Target, flagellar protein FlgN from Desulfurella: MQEQLECIFQNIIAFYNELIEITKKETNCLTYIAVDDLETTIKHKKVVLQKLTANIRHLGELLKQEDKEKFSNYINTIKELSKKLEIQNQINAQIAQQHIAFSQSLIDLYSSFKKISQTYDKRSLIRYKSENNIRG

Starting binder, a 120-residue nanobody: QVQLQESGGGLVQPGGSLRLSCAASGLTSNILEMSWYRQAPGKERELVATTQAYTDYTQYADSVKGRFTISRDNAKNTVSLQMNSLKPEDTAVYYCNLEEVRDGRFYHYWGQGTQVTVSS

The predicted pose of the binder on its target:
Amino acid sequence: MQEQLECIFQNIIAFYNELIEITKKETNCLTYIAVDDLETTIKHKKVVLQKLTANIRHLGELLKQEDKEKFSNYINTIKELSKKLEIQNQINAQIAQQHIAFSQSLIDLYSSFKKISQTYDKRSLIRYKSENNIRG
Amino acid sequence: QVQLQESGGGLVQPGGSLRLSCAASGLTSNILEMSWYRQAPGKERELVATTQAYTDYTQYADSVKGRFTISRDNAKNTVSLQMNSLKPEDTAVYYCNLEEVRDGRFYHYWGQGTQVTVSS
């Protein structure tokens, strides 16, 4: 039982370490807009998260209240890793939001240029019609 | 030293079945996962199925889901892959992989592979 619990804690720590590394790779993909690498990285992240969740569920089935003091170092390490992952996830969310906002600003700008060009073209057609009617 | 012994490969007709087995010896620490990978000629090695020690986690490649079943015997440190309804596309060298965790890090070990050929 105690050896089983220690193995489960070690598994969870290993998956958190892997998730942190994957999330750092995600940051790089977001920074350089490497879309194909980002998709692959997110798929990998989802798989590792599923594995982590399975081990956390297994831990919850076996861990008793009196065991929590015996394994406090593992629990504290996991809490620290969870906070580190959360911070990195928040950074990635901010980078993604900034790219979306910048892209929307560019779309709005080019749309206004297209509207200006279309309006100018309409003015040319209206002037042509007006000149022909006046000449008449 | 960790050693992986694969068995059960061979030649089979389409629609047939094979059962692969992999036994691990020389283990010194926590086994996390046992998996099967395959590599067809000219292609990259791909995951076929994985199972974890002591959890309900199991994963299959989409191309084998419903046809292949991974199982393990924790007492013998053995993983098996039951392959049913075999197709020519399943032809590949099948590799056993063992993932071990030490000090919060993963270590991987590979078998030598066993050939599976699906042909009329």
């Amino acid at each position: 039982m105690q050896e089983q619990l220690e193995c489960i804690f070690q598994n969870i720590i290993a998956f958190y370490n892997e998730l942190i590394e994957i999330t750092k790779k995600e940051t790089n993909c977001l920074t350089y807009i490497a879309v194909d690498d980002l998709e692959t990285t997110i798929k990998h992240k989802k798989v590792v998260l599923q594995k982590l969740t399975a081990n956390i569920r297994h831990l919850g089935e076996l861990l008793k209240q009196e065991d929590k003091e015996k394994f406090s170092n593992y629990i504290n390490t996991i809490k620290e890793l969870s906070k580190k992952l959360e911070i990195q996830n928040q950074i990635n969310a901010q980078i993604a939001q900034q790219h979306i906002a910048f892209s929307q600003s560019l779309i709005d700008l080019y749309s206004s240029f297209k509207k200006i060009s279309q309006t100018y073209d309409k003015r040319s057609l209206i002037r042509y019609k007006s000149e022909n009617n006046i000449r008449g | 030293q960790v050693q992986l012994q694969e068995s059960g490969g061979g030649l089979v007709q389409p629609g047939g079945s094979l059962r692969l087995s992999c036994a691990a010896s020389g283990l010194t620490s926590n086994i996390l996962e046992m998996s099967w990978y395959r590599q067809a000629p000219g292609k990259e090695r791909e995951l076929v199925a994985t199972t974890q020690a002591y959890t309900d986690y199991t994963q299959y490649a989409d191309s084998v889901k419903g046809r292949f079943t991974i199982s393990r015997d924790n007492a013998k440190n053995t993983v098996s892959l039951q392959m049913n309804s075999l197709k020519p596309e399943d032809t590949a060298v099948y590799y056993c992989n063992l993932e071990e965790v030490r000090d919060g890090r993963f270590y991987h070990y590979w078998g030598q592979g066993t050939q599976v050929t699906v042909s009329s």

The site lay on the target's helices. CDR1 and CDR3 covered the stretch from target Cys7 to Glu18, while CDR2 lay along Gln50 to His58. Binder Glu33 and Asp56 formed salt bridges with target Lys51 and Arg57, respectively. Numbering is sequential along each chain, not by an antibody scheme. All structures and binding effects were computed, and none was tested experimentally.

## Variant 1: Y57G, V101L

Binder Tyr57 rested against target Gln50 and Lys51, and binder Val101 against Gln10 and Ala14. Compared with the parent sequence (the best design so far), this variant showed a large predicted loss of affinity. It had no reliable pose, though losing the ring at 57 plausibly removed useful packing.

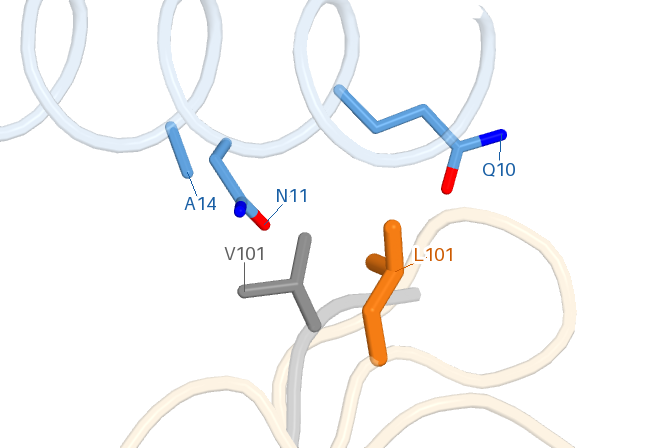
V101L overlaid on the parent's pose, with the old side chain gray, the new one orange, and target Gln10, Asn11 and Ala14 blue. Throughout, dashed lines are the polar contacts of just the one model drawn; the description keeps to bonds found in a majority of the models.

## Variant 2: Y57F, F106V

Binder Tyr57 touched target Gln50 and Lys51, while binder Phe106 covered Ala14, Phe15 and Glu18. With both changes applied, binding was expected to weaken greatly. The binder could not be placed reliably, and either the missing hydroxyl at 57 or the missing ring at 106 could have been responsible.

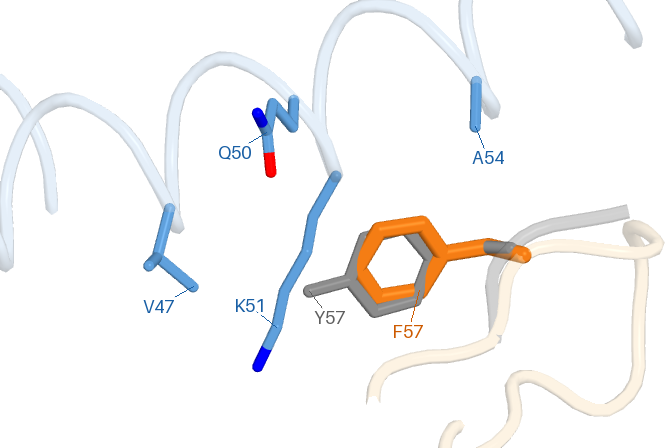
Y57F overlaid on the parent's pose, beside target Val47, Gln50, Lys51 and Ala54.

## Variant 3: Q52H, Y54Q

Binder Gln52 hydrogen-bonded to target Asn55, and the backbone of binder Tyr54 to His58. Carrying these changes, the binder was severely impaired in predicted binding relative to the parent. Its pose was uncertain. Histidine may have lacked the geometry for glutamine's bond.

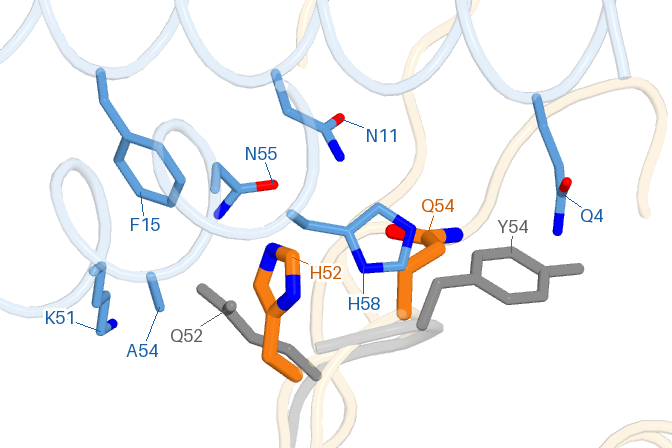
Q52H and Y54Q overlaid on the parent's pose, near target Lys51, Asn55 and His58.

## Variant 4: Q52R, Y54N

The same binder positions, bonded to target Asn55 and His58, became arginine and asparagine. Computed affinity fell far below the parent's. No dependable pose emerged, but a positive charge near target Lys51, or loss of the ring at 54, may have been costly.

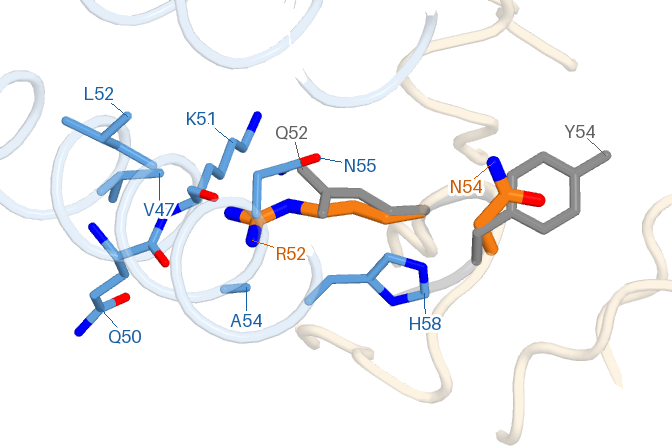
Q52R and Y54N overlaid on the parent's pose, near target Gln50, Lys51, Asn55 and His58.

## Variant 5: Y57D, V101M

Aspartate replaced binder Tyr57, which lay on target Gln50 and Lys51, and methionine replaced binder Val101, which lay on Gln10 and Ala14. Binding was predicted to weaken sharply, and the pose was unresolved. As in variant 1, a ring was lost at 57 while position 101 grew, so the effects could not be separated.

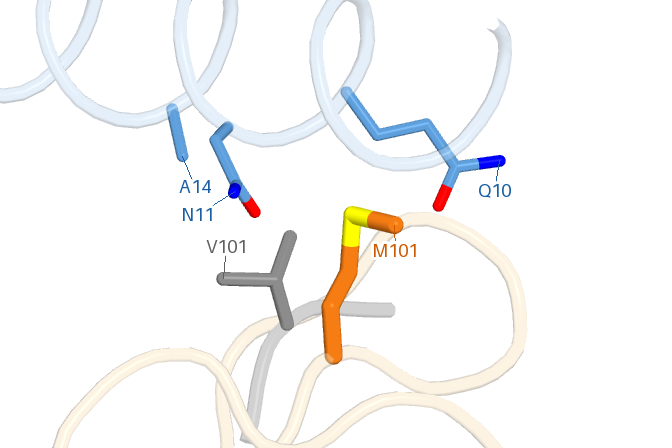
V101M overlaid on the parent's pose, beside target Gln10, Asn11 and Ala14.

## Variant 6: T55D

Binder Thr55 sat against target Ala54, Asn55 and His58. With this single change, modeled binding was greatly impaired. Without a trustworthy pose, the likely explanation was that a closely packed spot suited a carboxylate poorly, since charged groups are costly to strip of water.

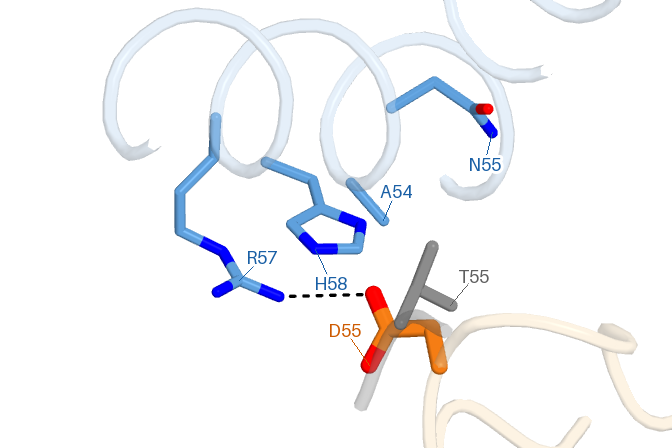
T55D beside target Ala54, Asn55, Arg57 and His58.

## Variant 7: L32N, G104Y

Binder Leu32 touched target Asn11 and Phe15, and binder Gly104 bonded through its backbone to Asn17. Compared with the parent, the variant showed a large predicted gain in affinity and became the new parent sequence.

Binder Asn32 packed against and hydrogen-bonded to target Asn11. Binder Tyr104 kept the backbone bond and spread over target Gln10, Ile13 and Tyr74. Elsewhere, binder Tyr54 gained packing on target Gln4 and Cys7, while binder Gln52 took over from Glu33 in packing against target Lys51 and lost its bond to Asn55. The added aromatic surface and the new polar pairing could both have helped.

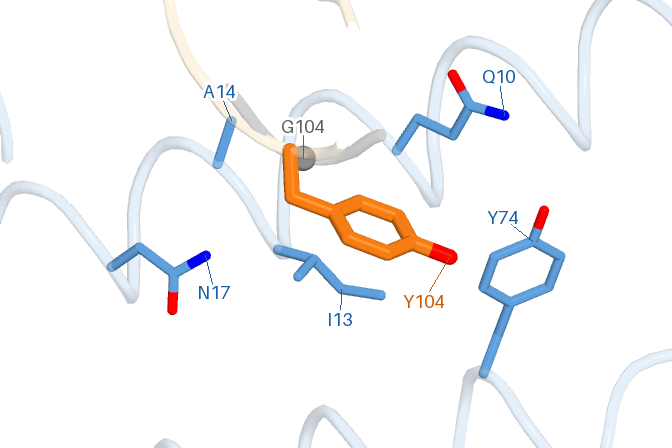
G104Y among target Gln10, Ile13, Asn17 and Tyr74.

## Variant 8: Y54F, Y104G

Binder Tyr54 now touched target Gln4, Cys7 and Ile8, and binder Tyr104 touched Gln10, Ile13 and Tyr74. Their backbones bonded to target His58 and Asn17, respectively. With both replaced, binding was expected to weaken greatly. Neither new residue held a stable contact, suggesting that the hydroxyl at 54, the side chain at 104, or both had helped seat the loops.

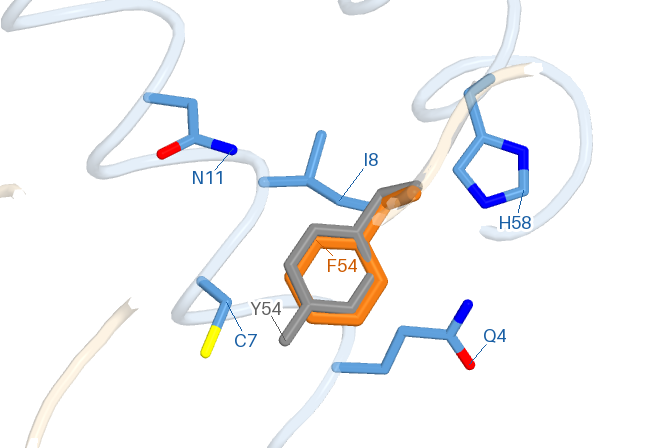
Y54F near target Gln4, Cys7, Ile8 and His58.

## Variant 9: T55S

Binder Thr55, resting on target Ala54 and Asn55, lost a methyl group. The binder was improved in predicted binding, and the change was carried forward.

Serine kept both contacts. Binder Asn32 reached target Phe15, and binder Gln52 regained its bond to Asn55, although binder Tyr54 lost its bond to target His58 and binder Val101 its contact with Gln10. A smaller neutral residue probably let the loops settle more comfortably.

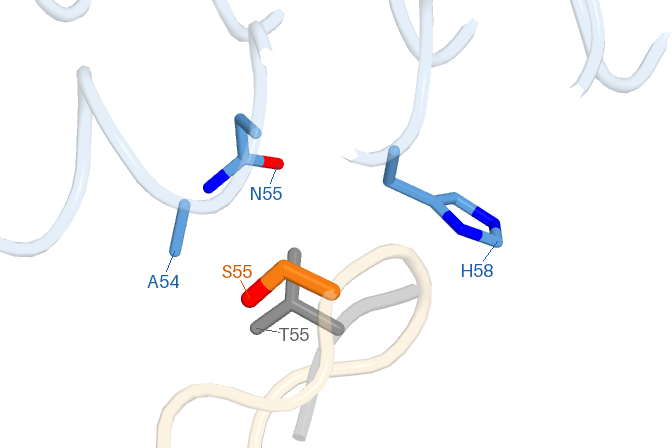
T55S beside target Ala54, Asn55 and His58.

## Variant 10: Y54W

Binder Tyr54 lay across target Gln4, Cys7 and Ile8. Against the parent, the tryptophan variant showed a predicted loss of affinity. It touched the same residues, so the contacts did not explain the result. Tyrosine's shape or hydroxyl may have fitted better.

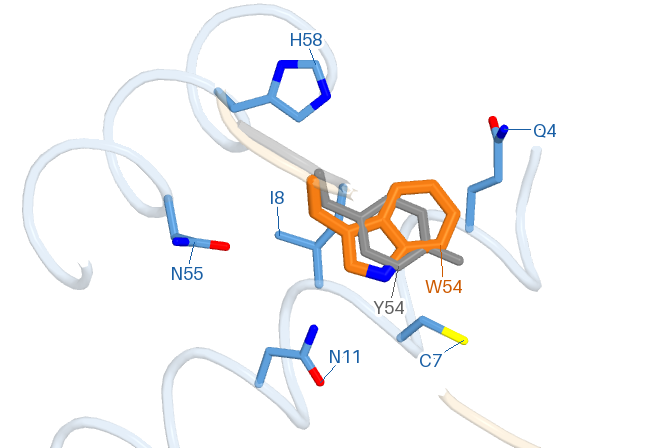
Y54W near target Gln4, Cys7 and Ile8.

## Variant 11: A53Q, Y104G

Binder Ala53 had no lasting contact, while binder Tyr104 covered target Gln10, Ile13 and Tyr74 and bonded to Asn17. With these changes, binding was predicted to weaken sharply.

Binder Gln53 found no stable partner, and Gly104 made only backbone bonds to target Gln10 and Asn17. Binder Asn32, Gln52 and Val101 also lost packing. Both returns to glycine had fared badly, which pointed to the ring's value, though neither was tested alone.

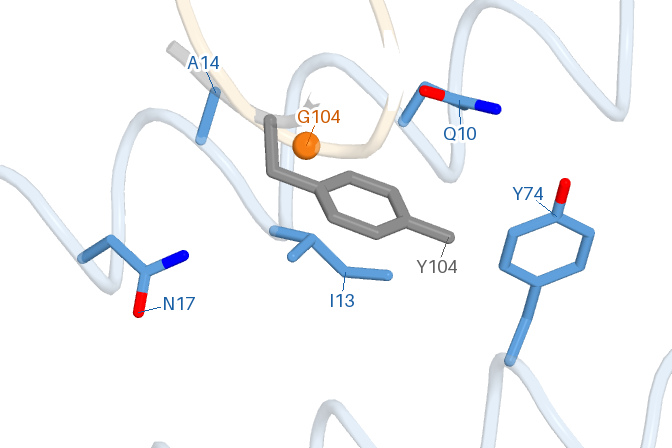
Y104G beside target Gln10, Ile13, Asn17 and Tyr74.

## Variant 12: Y54G, S55F

Binder Tyr54 contacted target Gln4, Cys7 and Ile8, and binder Ser55 contacted Ala54 and Asn55. Carrying both changes, the binder was heavily impaired in computed binding. It found no convincing pose. Glycine presumably gave up packing, while phenylalanine may have crowded a tight spot.

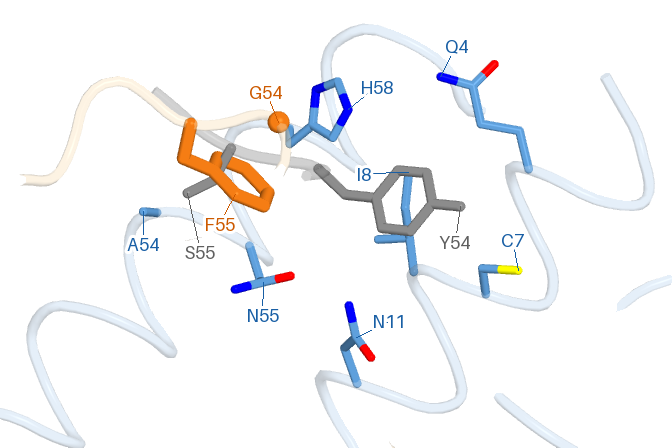
Y54G and S55F near target Gln4, Cys7, Ile8, Ala54 and Asn55.

## Variant 13: A53R, V101N

Binder Ala53 lacked a consistent partner, and binder Val101 touched target Ala14. Compared with the parent, the variant showed a predicted gain in affinity, and both changes were kept.

Binder Asn101 hydrogen-bonded to target Asn11 and the backbone of Gln10, while binder Phe106 traded target Glu18 for Asn11. The amide seemed well matched to this polar patch, but an indirect contribution from binder Arg53, which held no stable contact, could not be excluded.

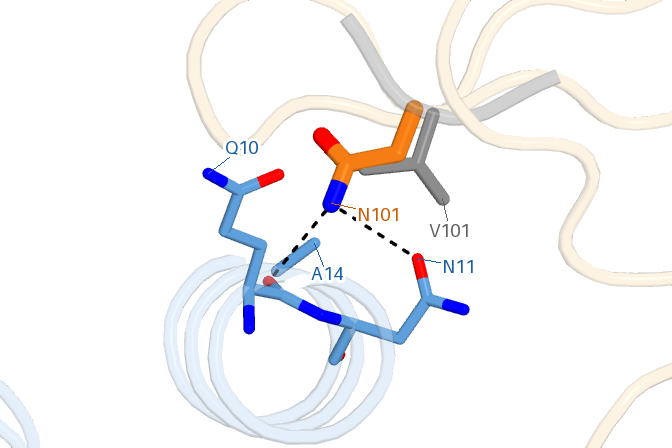
V101N beside target Gln10, Asn11 and Ala14.

## Variant 14: S55R, Y104F

Binder Ser55 touched target Ala54 and Asn55, while binder Tyr104 lay on Gln10 and Ile13 and bonded to Asn17. With both applied, the changes were expected to weaken binding greatly. The pose was unreliable. Bulky, charged arginine was the likelier cause given earlier results at 55, but the lost hydroxyl at 104 may also have mattered.

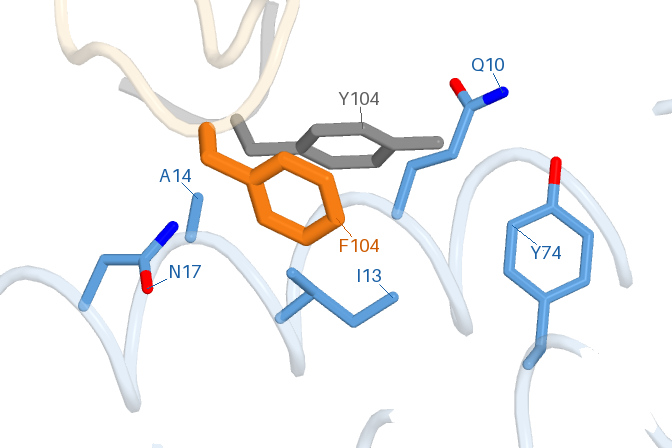
Y104F overlaid on the parent's pose, near target Gln10, Ile13, Asn17 and Tyr74.

## Variant 15: N30S, Y54S

Binder Asn30 packed against target Cys7 and bonded to its backbone and to Asn11. Binder Tyr54 covered target Gln4, Cys7 and Ile8. With two serines, the binder was impaired in predicted binding.

Binder Ser30 only grazed target Cys7, Gln10 and Asn11. Binder Ser54 still touched target Ile8 and bonded to Asn11 and Asn55, while binder Phe106 lost its Asn11 contact. The new bonds apparently did not repay the losses.

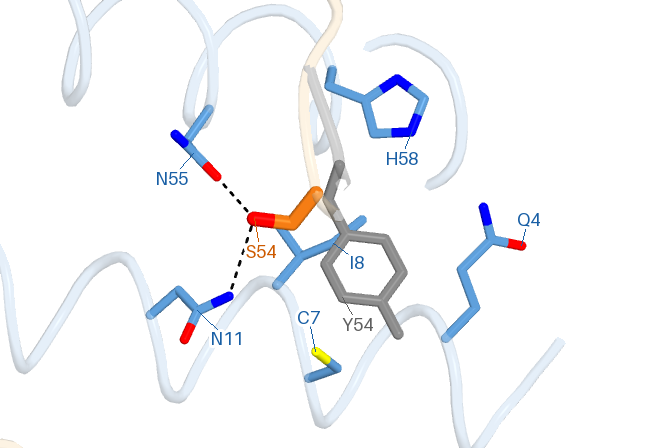
Y54S near target Ile8, Asn11 and Asn55.

## Final design and target preferences

The best design was variant 13, carrying L32N, A53R, T55S, V101N and G104Y. It had a confidently modeled interface and was predicted to bind far better than the start.

Final sequence: QVQLQESGGGLVQPGGSLRLSCAASGLTSNINEMSWYRQAPGKERELVATTQRYSDYTQYADSVKGRFTISRDNAKNTVSLQMNSLKPEDTAVYYCNLEENRDYRFYHYWGQGTQVTVSS

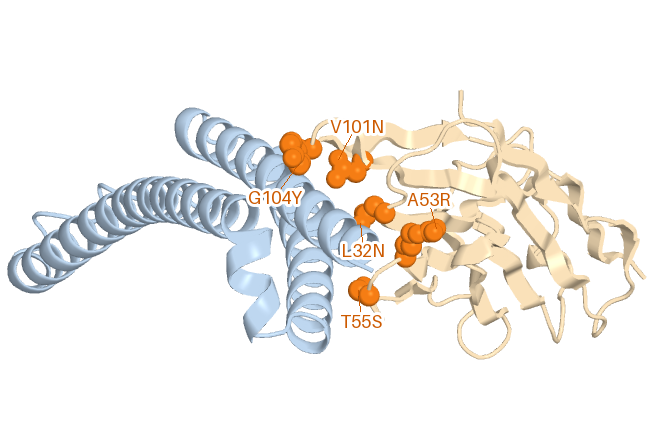
The final complex, with the target pale blue, the binder pale orange and the changed side chains as orange spheres.

The predictions favored asparagines at binder positions 30, 32 and 101, gathered around target Asn11. They also favored aromatic packing: binder Tyr54 on target Gln4, Cys7 and Ile8, Tyr57 on Gln50 and Lys51, Tyr104 on Gln10 and Ile13, and Phe106 on Asn11, Ala14 and Phe15. Facing target Asn55, they favored a hydrogen-bonding glutamine at binder position 52 and a small, neutral serine at 55. The salt bridges from binder Glu33 and Asp56 remained, but neither residue was varied.

The predictions disfavored charge or bulk at 55, any tested replacement of Tyr54, longer nonpolar chains at 101, and removal of the interface rings. Only positions 54 and 55 were changed singly, so the other preferences rested on paired changes.